# Side-chain changes in a minibinder against HPr

A methionine, flanked by leucines and a second methionine, sits at the centre of a largely nonpolar helical patch on the phosphocarrier protein HPr from Symmachiella. A 67-residue minibinder faces this patch with two helices. All structures and effects described here are computed predictions, untested by experiment.

Target sequence: MSTPSACTREVTVNLENGLHMSPSAQLVQTAQAFGCDITIRKGDRTVDSKSMLDVLTLAAEKGTTLVLEANGDGAQEAIDALDQLFRTNFAAS

Starting binder: SNEPYISDRDYYETMDIPHDAIRRARAAIRRARRAGDRERLRVLQRIYRDLKAFGQQLREQYVRQNQ

In silico complex, binder last:
Amino acid sequence: MSTPSACTREVTVNLENGLHMSPSAQLVQTAQAFGCDITIRKGDRTVDSKSMLDVLTLAAEKGTTLVLEANGDGAQEAIDALDQLFRTNFAAS
Amino acid sequence: SNEPYISDRDYYETMDIPHDAIRRARAAIRRARRAGDRERLRVLQRIYRDLKAFGQQLREQYVRQNQ
């Protein structure tokens, strides 16, 4: 049985102001806890989840669907953590 | 309240994120200007301004927490 090293997950932005400064910083901080490569895709554009500048340039507004992709060891954990941020609407913890 | 305490270590690690973005934005602005990409330049300059304001906001929050 082969285990794929790449994991993908579709998430939706439910924030009134989209992925603005605060939620983008949370996303980046969370992604940086994992050593694997993690990207975010909006349409044809793919950016590094560990770069706040790159995330901000997505300009992902409320209602935007994004695809998370992680490659390498810990990819599933990374995807789950980021998915949780989107599911909880970046609520403080 | 239930707001989590932000340690000095967590604060410094959190501040590194917008600081890195500011450095990258500065470089990206230079590239956009050289390429003549006026729309991208306008977007990046706005992001740069907002990043600086955000960093200041985080610093102010940290100061309030420690009073």
């Amino acid at each position: 049985m082969s285990t794929p090293s790449a994991c993908t997950r579709e998430v939706t932005v439910n924030l009134e102001n989209g992925l603005h400064m605060s939620p983008s910083a949370q996303l980046v901080q969370t992604a940086q806890a994992f050593g694997c490569d993690i990207t975010i895709r909006k349409g044809d554009r793919t950016v590094d989840s560990k770069s706040m500048l790159d995330v901000l340039t997505l300009a992902a507004e409320k209602g935007t669907t994004l695809v998370l992709e992680a490659n390498g060891d810990g990819a599933q954990e990374a995807i789950d953590a980021l998915d949780q941020l989107f599911r909880t609407n970046f609520a403080a913890s | 309240s239930n707001e989590p305490y932000i340690s000095d270590r967590d604060y410094y690690e959190t501040m590194d994120i917008p600081h890195d973005a500011i450095r990258r934005a500065r470089a990206a602005i230079r590239r956009a200007r050289r390429a003549g990409d006026r729309e991208r330049l306008r977007v990046l300059q706005r992001i740069y301004r907002d990043l600086k304001a955000f960093g200041q906001q985080l610093r102010e929050q940290y100061v309030r927490q420690n009073q």

Initially, binder helix 1 sets I17 against target V28, Q29 and the central M52, with A21, R24 and A25 around target L53. On helix 2, I47, D50, L51 and F54 cover a strip that includes target M21, M52 and L56. Each candidate derives from, and is compared with, the parent sequence, meaning the best design so far.

## 1. P4T + A25L + L51V

Predicted affinity falls with P4T + A25L + L51V. The binder shifts position: V51 meets target L56 and T57, whereas L51 reached M21, M52 and L56. Binder position 25 leaves target L53, and loop position 4 remains unengaged. Either a shorter 51 or a bulkier 25 could cause the shift.

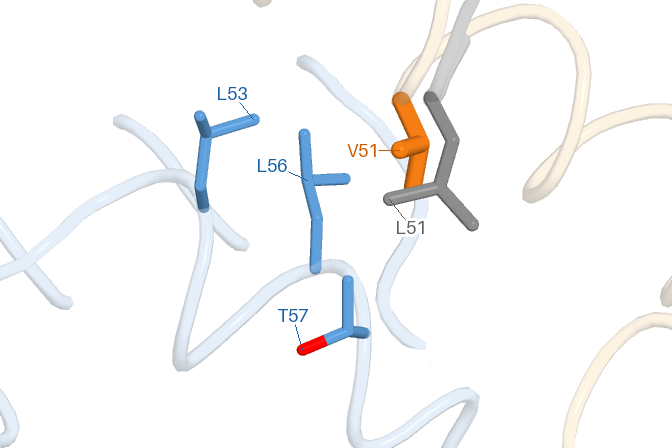
L51V near target L53, L56 and T57, with the old binder overlaid on the new pose (old side chain gray, new orange, target blue). These views use one predicted model apiece and draw its polar contacts as dashes; the text follows the consensus of the predictions, so the two can differ.

## 2. P4N + A25V + F54R

P4N + A25V + F54R is predicted to diminish binding greatly, and no reliable binding arrangement emerges. Binder F54 had covered target M21, S22, A25 and M52. A charged arginine probably suits that mostly nonpolar surface poorly, though the other changes may contribute.

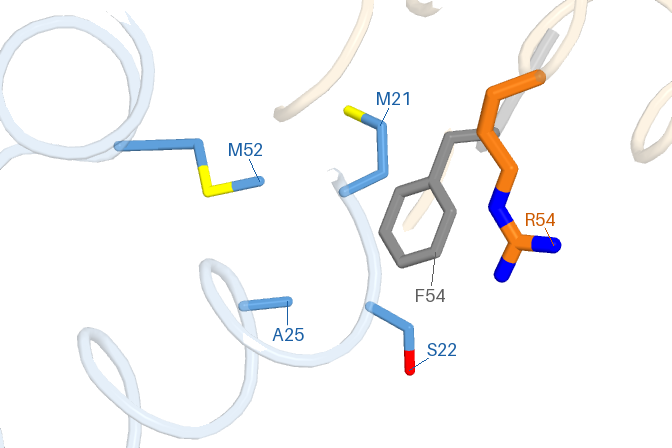
F54R with target M21, S22, A25 and M52.

## 3. A28L + L44P

The A28L + L44P candidate is predicted to bind far more weakly, and its placement is uncertain. Both original residues only graze target L53, with L44 also near T57. Proline lacks a backbone hydrogen-bond donor, so disruption of helix 2 is a plausible cause.

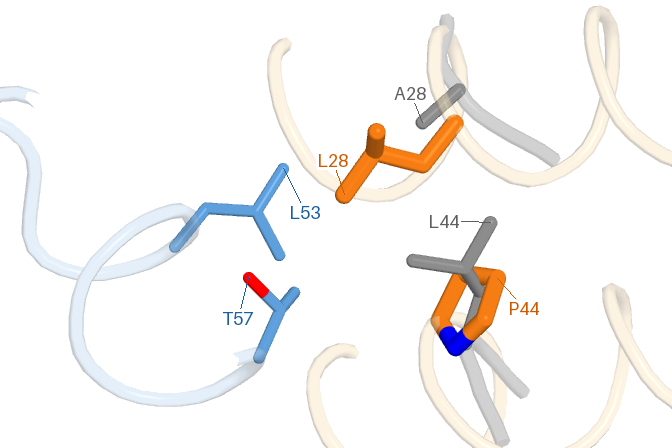
L44P and A28L overlaid on the earlier pose, with target L53 and T57.

## 4. D10N + R46Q + F54Y

Predicted affinity rises with D10N + R46Q + F54Y, which becomes the parent sequence. Binder Y54 adds a hydroxyl while keeping the ring against target M21, S22, A25 and M52, and binder I17 now also reaches target A25. Positions 10 and 46 make no lasting target contact before or after. The gain cannot be assigned to one change.

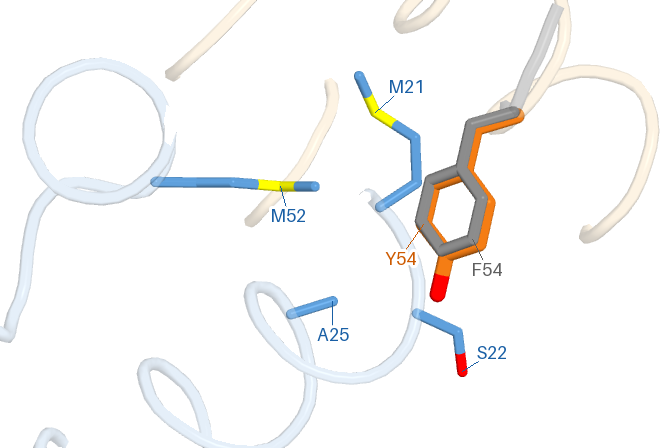
F54Y with target M21, S22, A25 and M52.

## 5. A21L + L51R + Y54H

With A21L + L51R + Y54H, predicted affinity falls sharply, leaving no dependable model of the complex. All three parent residues lie against target M52. Added bulk at 21, a charge at 51 and a more polar ring at 54 could each disturb this hydrophobic cluster.

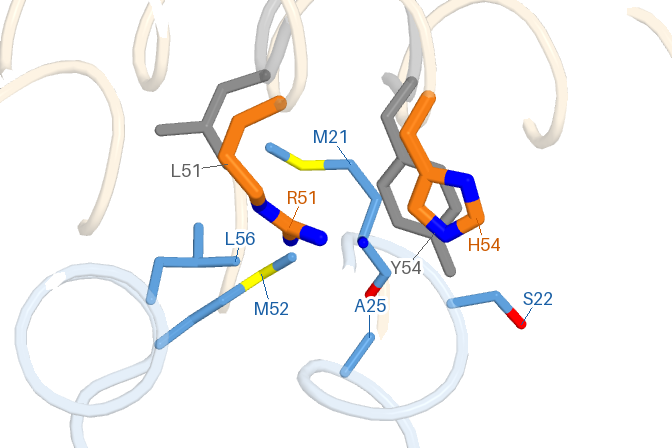
L51R and Y54H overlaid on the earlier pose, with target M21, S22, A25, M52 and L56.

## 6. I47Q + L51V

I47Q + L51V is predicted to weaken binding greatly. The binder cannot be placed reliably. In the parent, I47 skims target M21, L53, L56 and T57 beside the more firmly seated L51. A polar amide and a shorter side chain probably cover this surface less well.

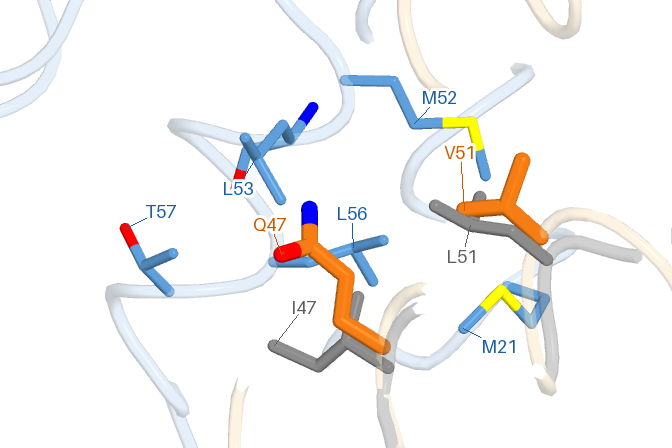
I47Q and L51V overlaid on the earlier pose, with target M21, M52, L53, L56 and T57.

## 7. P18F + L51R

Much weaker binding is predicted for P18F + L51R, with no well-defined complex. Binder P18 only brushes target M52, while L51 nestles among M21, M52 and L56. Burying arginine there is likely costly, as in candidate 5, although neither candidate isolates it.

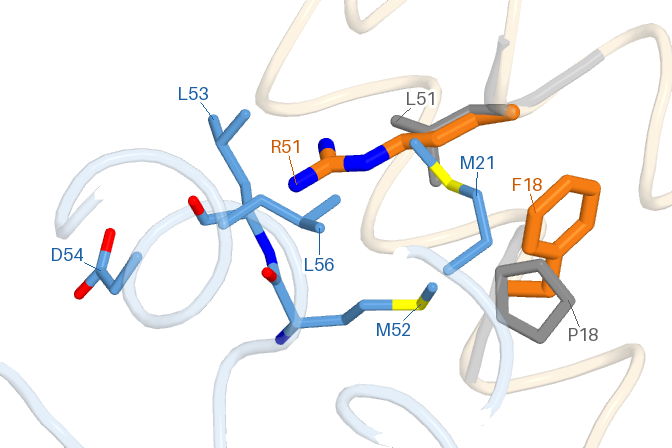
L51R and P18F overlaid on the earlier pose, with target M21, M52, L53, D54 and L56.

## 8. A21M + I47V + L51M

A21M + I47V + L51M lowers predicted affinity steeply, and the binding geometry is unresolved. The replacements are all nonpolar, which suggests that shape also matters around target M52, L53 and L56. Methionine may, for example, overfill the space that binder A21 occupies.

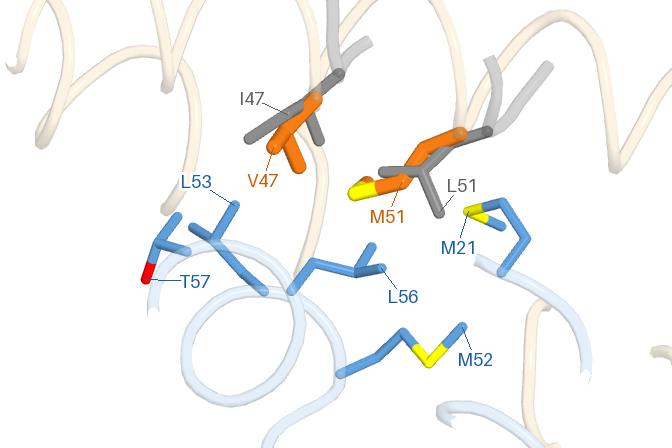
L51M and I47V with target M21, M52, L53, L56 and T57.

## 9. I47L + L51T

The I47L + L51T candidate is predicted to bind more weakly. Binder L47 sits more firmly on target L56 than isoleucine did, but T51 loses M52 and only grazes M21 and L56. The small, polar threonine apparently gives up more than L47 recovers.

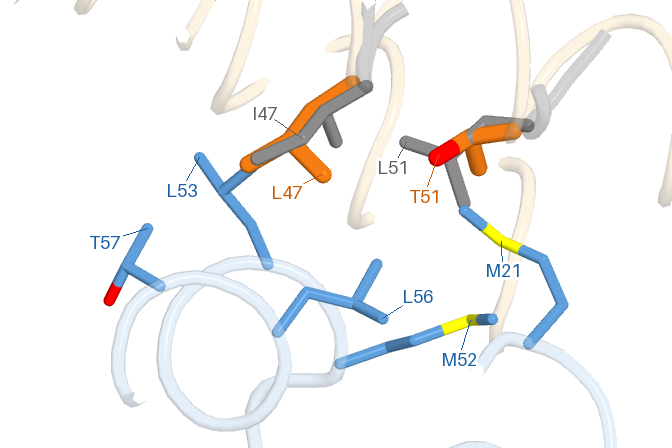
I47L and L51T with target M21, M52, L53, L56 and T57.

## 10. I17F + A21V

Predicted affinity falls substantially with I17F + A21V. Binder F17 keeps target A25, V28 and M52 but loses Q29, while V21 retains M52 and L53. Elsewhere, binder R24 leaves L53, L51 and Y54 leave M52, and binder R40 approaches the like-charged target R45. The larger side chains may prop the interface open.

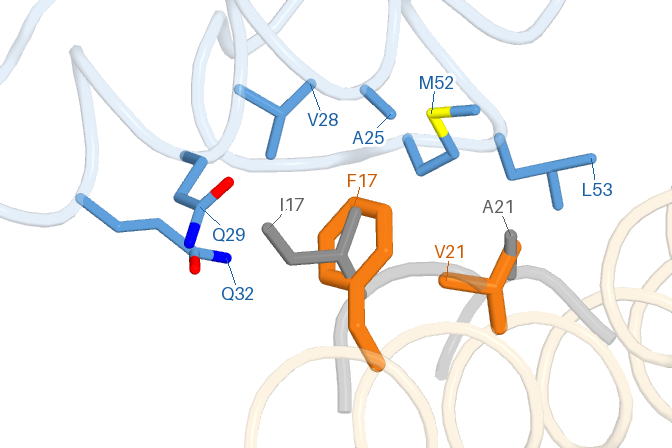
I17F and A21V with target A25, V28, Q29, Q32, M52 and L53.

## 11. N2H + A21N + R24K

N2H + A21N + R24K is predicted to diminish binding severely. Binder N21 keeps target M52 but loses L53, and K24 makes only glancing contact with L53 where arginine lay against it. Binder I17 also leaves target A25, V28 and Q29, suggesting that helix 1 is unseated. The previously unengaged position 2 merely brushes target S93.

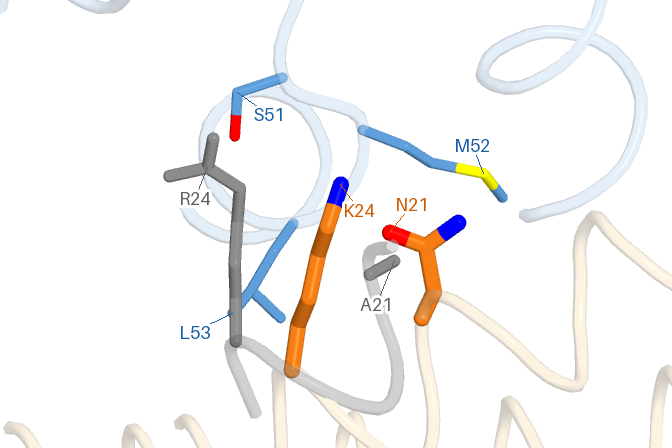
A21N and R24K with target S51, M52 and L53.

## 12. I17L + L44I + Y54F

With I17L + L44I + Y54F, predicted affinity falls. Binder positions 17 and 54 keep their partners and 44 stays peripheral, but binder A21 loses target L53. These small differences do not clearly explain the result.

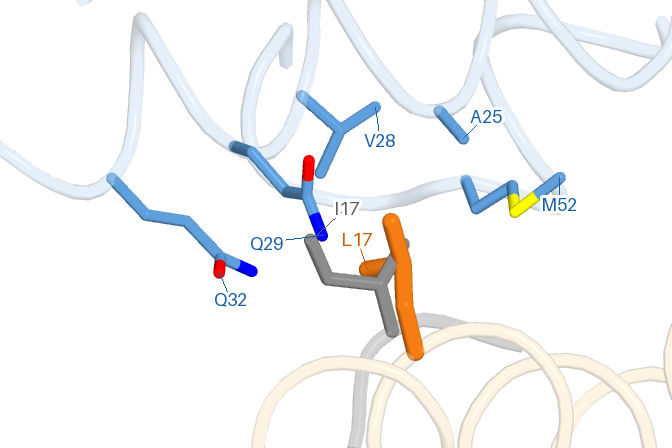
I17L with target A25, V28, Q29, Q32 and M52.

## 13. N10D + P18V

N10D + P18V is predicted to boost binding and becomes the parent sequence. Unlike N10, the restored D10 hydrogen-bonds to target Q29, as does binder E13, while I17 trades target A25 for Q32. V18, like proline, only grazes target M52. Because D10 lacked this bond in the starting binder, removing proline may let helix 1 settle differently, though that change is not isolated.

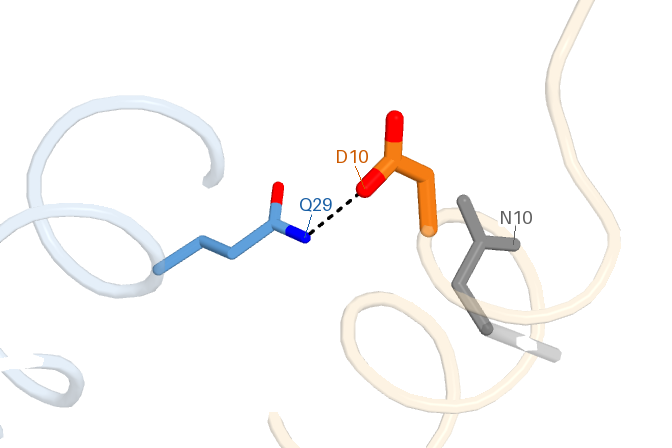
N10D with target Q29.

## 14. A21M + L51H

The A21M + L51H candidate is predicted to bind far more weakly and finds no trustworthy docking position. Binder A21 and L51 had shared target M52. Crowding at 21 and a polar ring at 51 are both plausible causes.

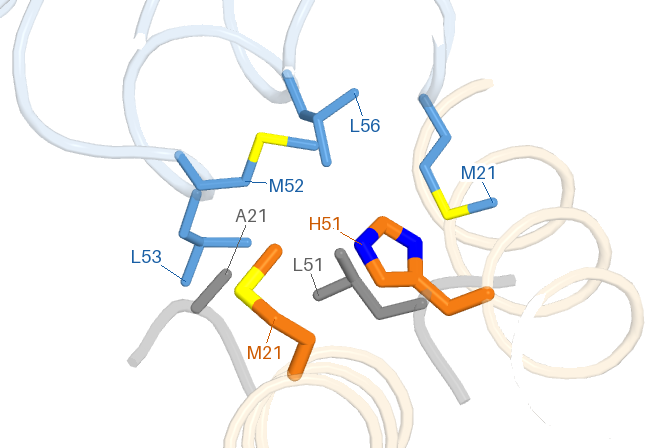
L51H and A21M with target M21, M52, L53 and L56.

## 15. A28V + D50A

Predicted affinity is essentially unchanged by A28V + D50A, so the parent sequence stays. Binder position 50 still rests on target M21, suggesting that its carboxylate is dispensable. Position 28 still skims target L53, although binder R24 loses its contact there.

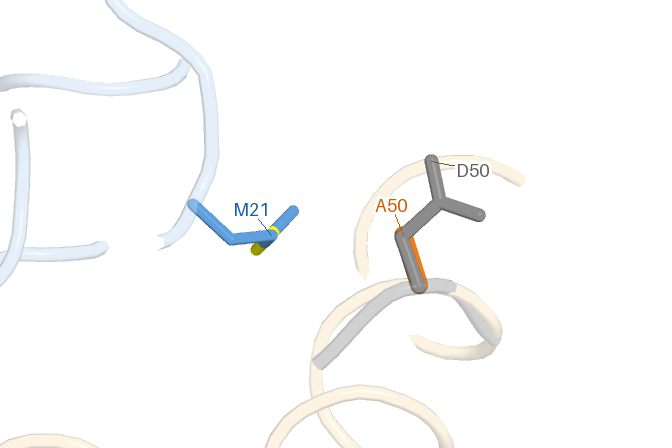
D50A with target M21.

## 16. A28G + Y54L

A28G + Y54L brings a large fall in predicted affinity. The parent's Y54 covers target M21, S22 and A25, whereas L54 only brushes M21 and M52. Binder G28 loses a light contact with target L53. Both the missing ring and glycine's weak helix preference may contribute.

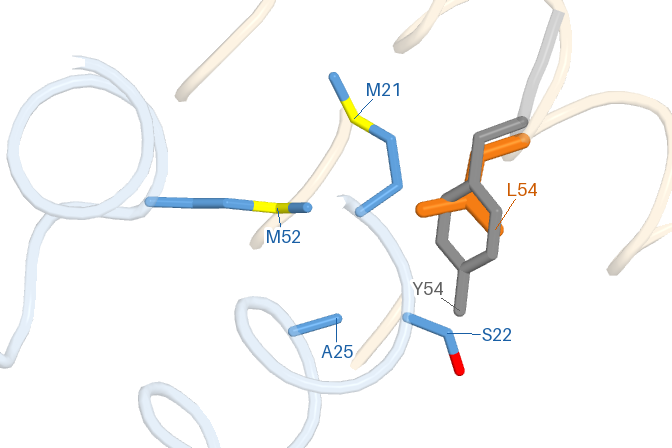
Y54L with target M21, S22, A25 and M52.

## What the predictions favor

Candidate 13 is the best overall. It carries P18V + R46Q + F54Y relative to the start and is predicted to bind much more tightly, with a confidently modelled interface.

Final binder: SNEPYISDRDYYETMDIVHDAIRRARAAIRRARRAGDRERLRVLQQIYRDLKAYGQQLREQYVRQNQ

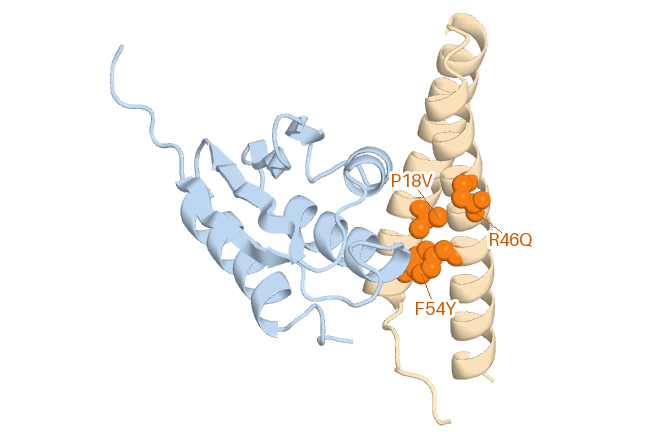
The final complex, with the target pale blue, the binder pale orange and side chains that differ from the start as orange spheres.

The predictions favor a closely fitted nonpolar core over target M21, M52, L53 and L56. On binder helix 1, this means isoleucine at 17, a small alanine at 21 and R24 alongside target L53. On helix 2, it means an aliphatic residue at 47, leucine at 51 and an aromatic ring at 54, tyrosine in the best design. At the rim, the favored design has valine instead of proline at 18, and D10 and E13 accept hydrogen bonds from target Q29.

Because changes came in groups, these preferences are inferences. The predictions argue against enlarging binder position 21, placing shorter, polar or charged residues at 51, removing the ring at 54, and introducing proline or glycine into the helices.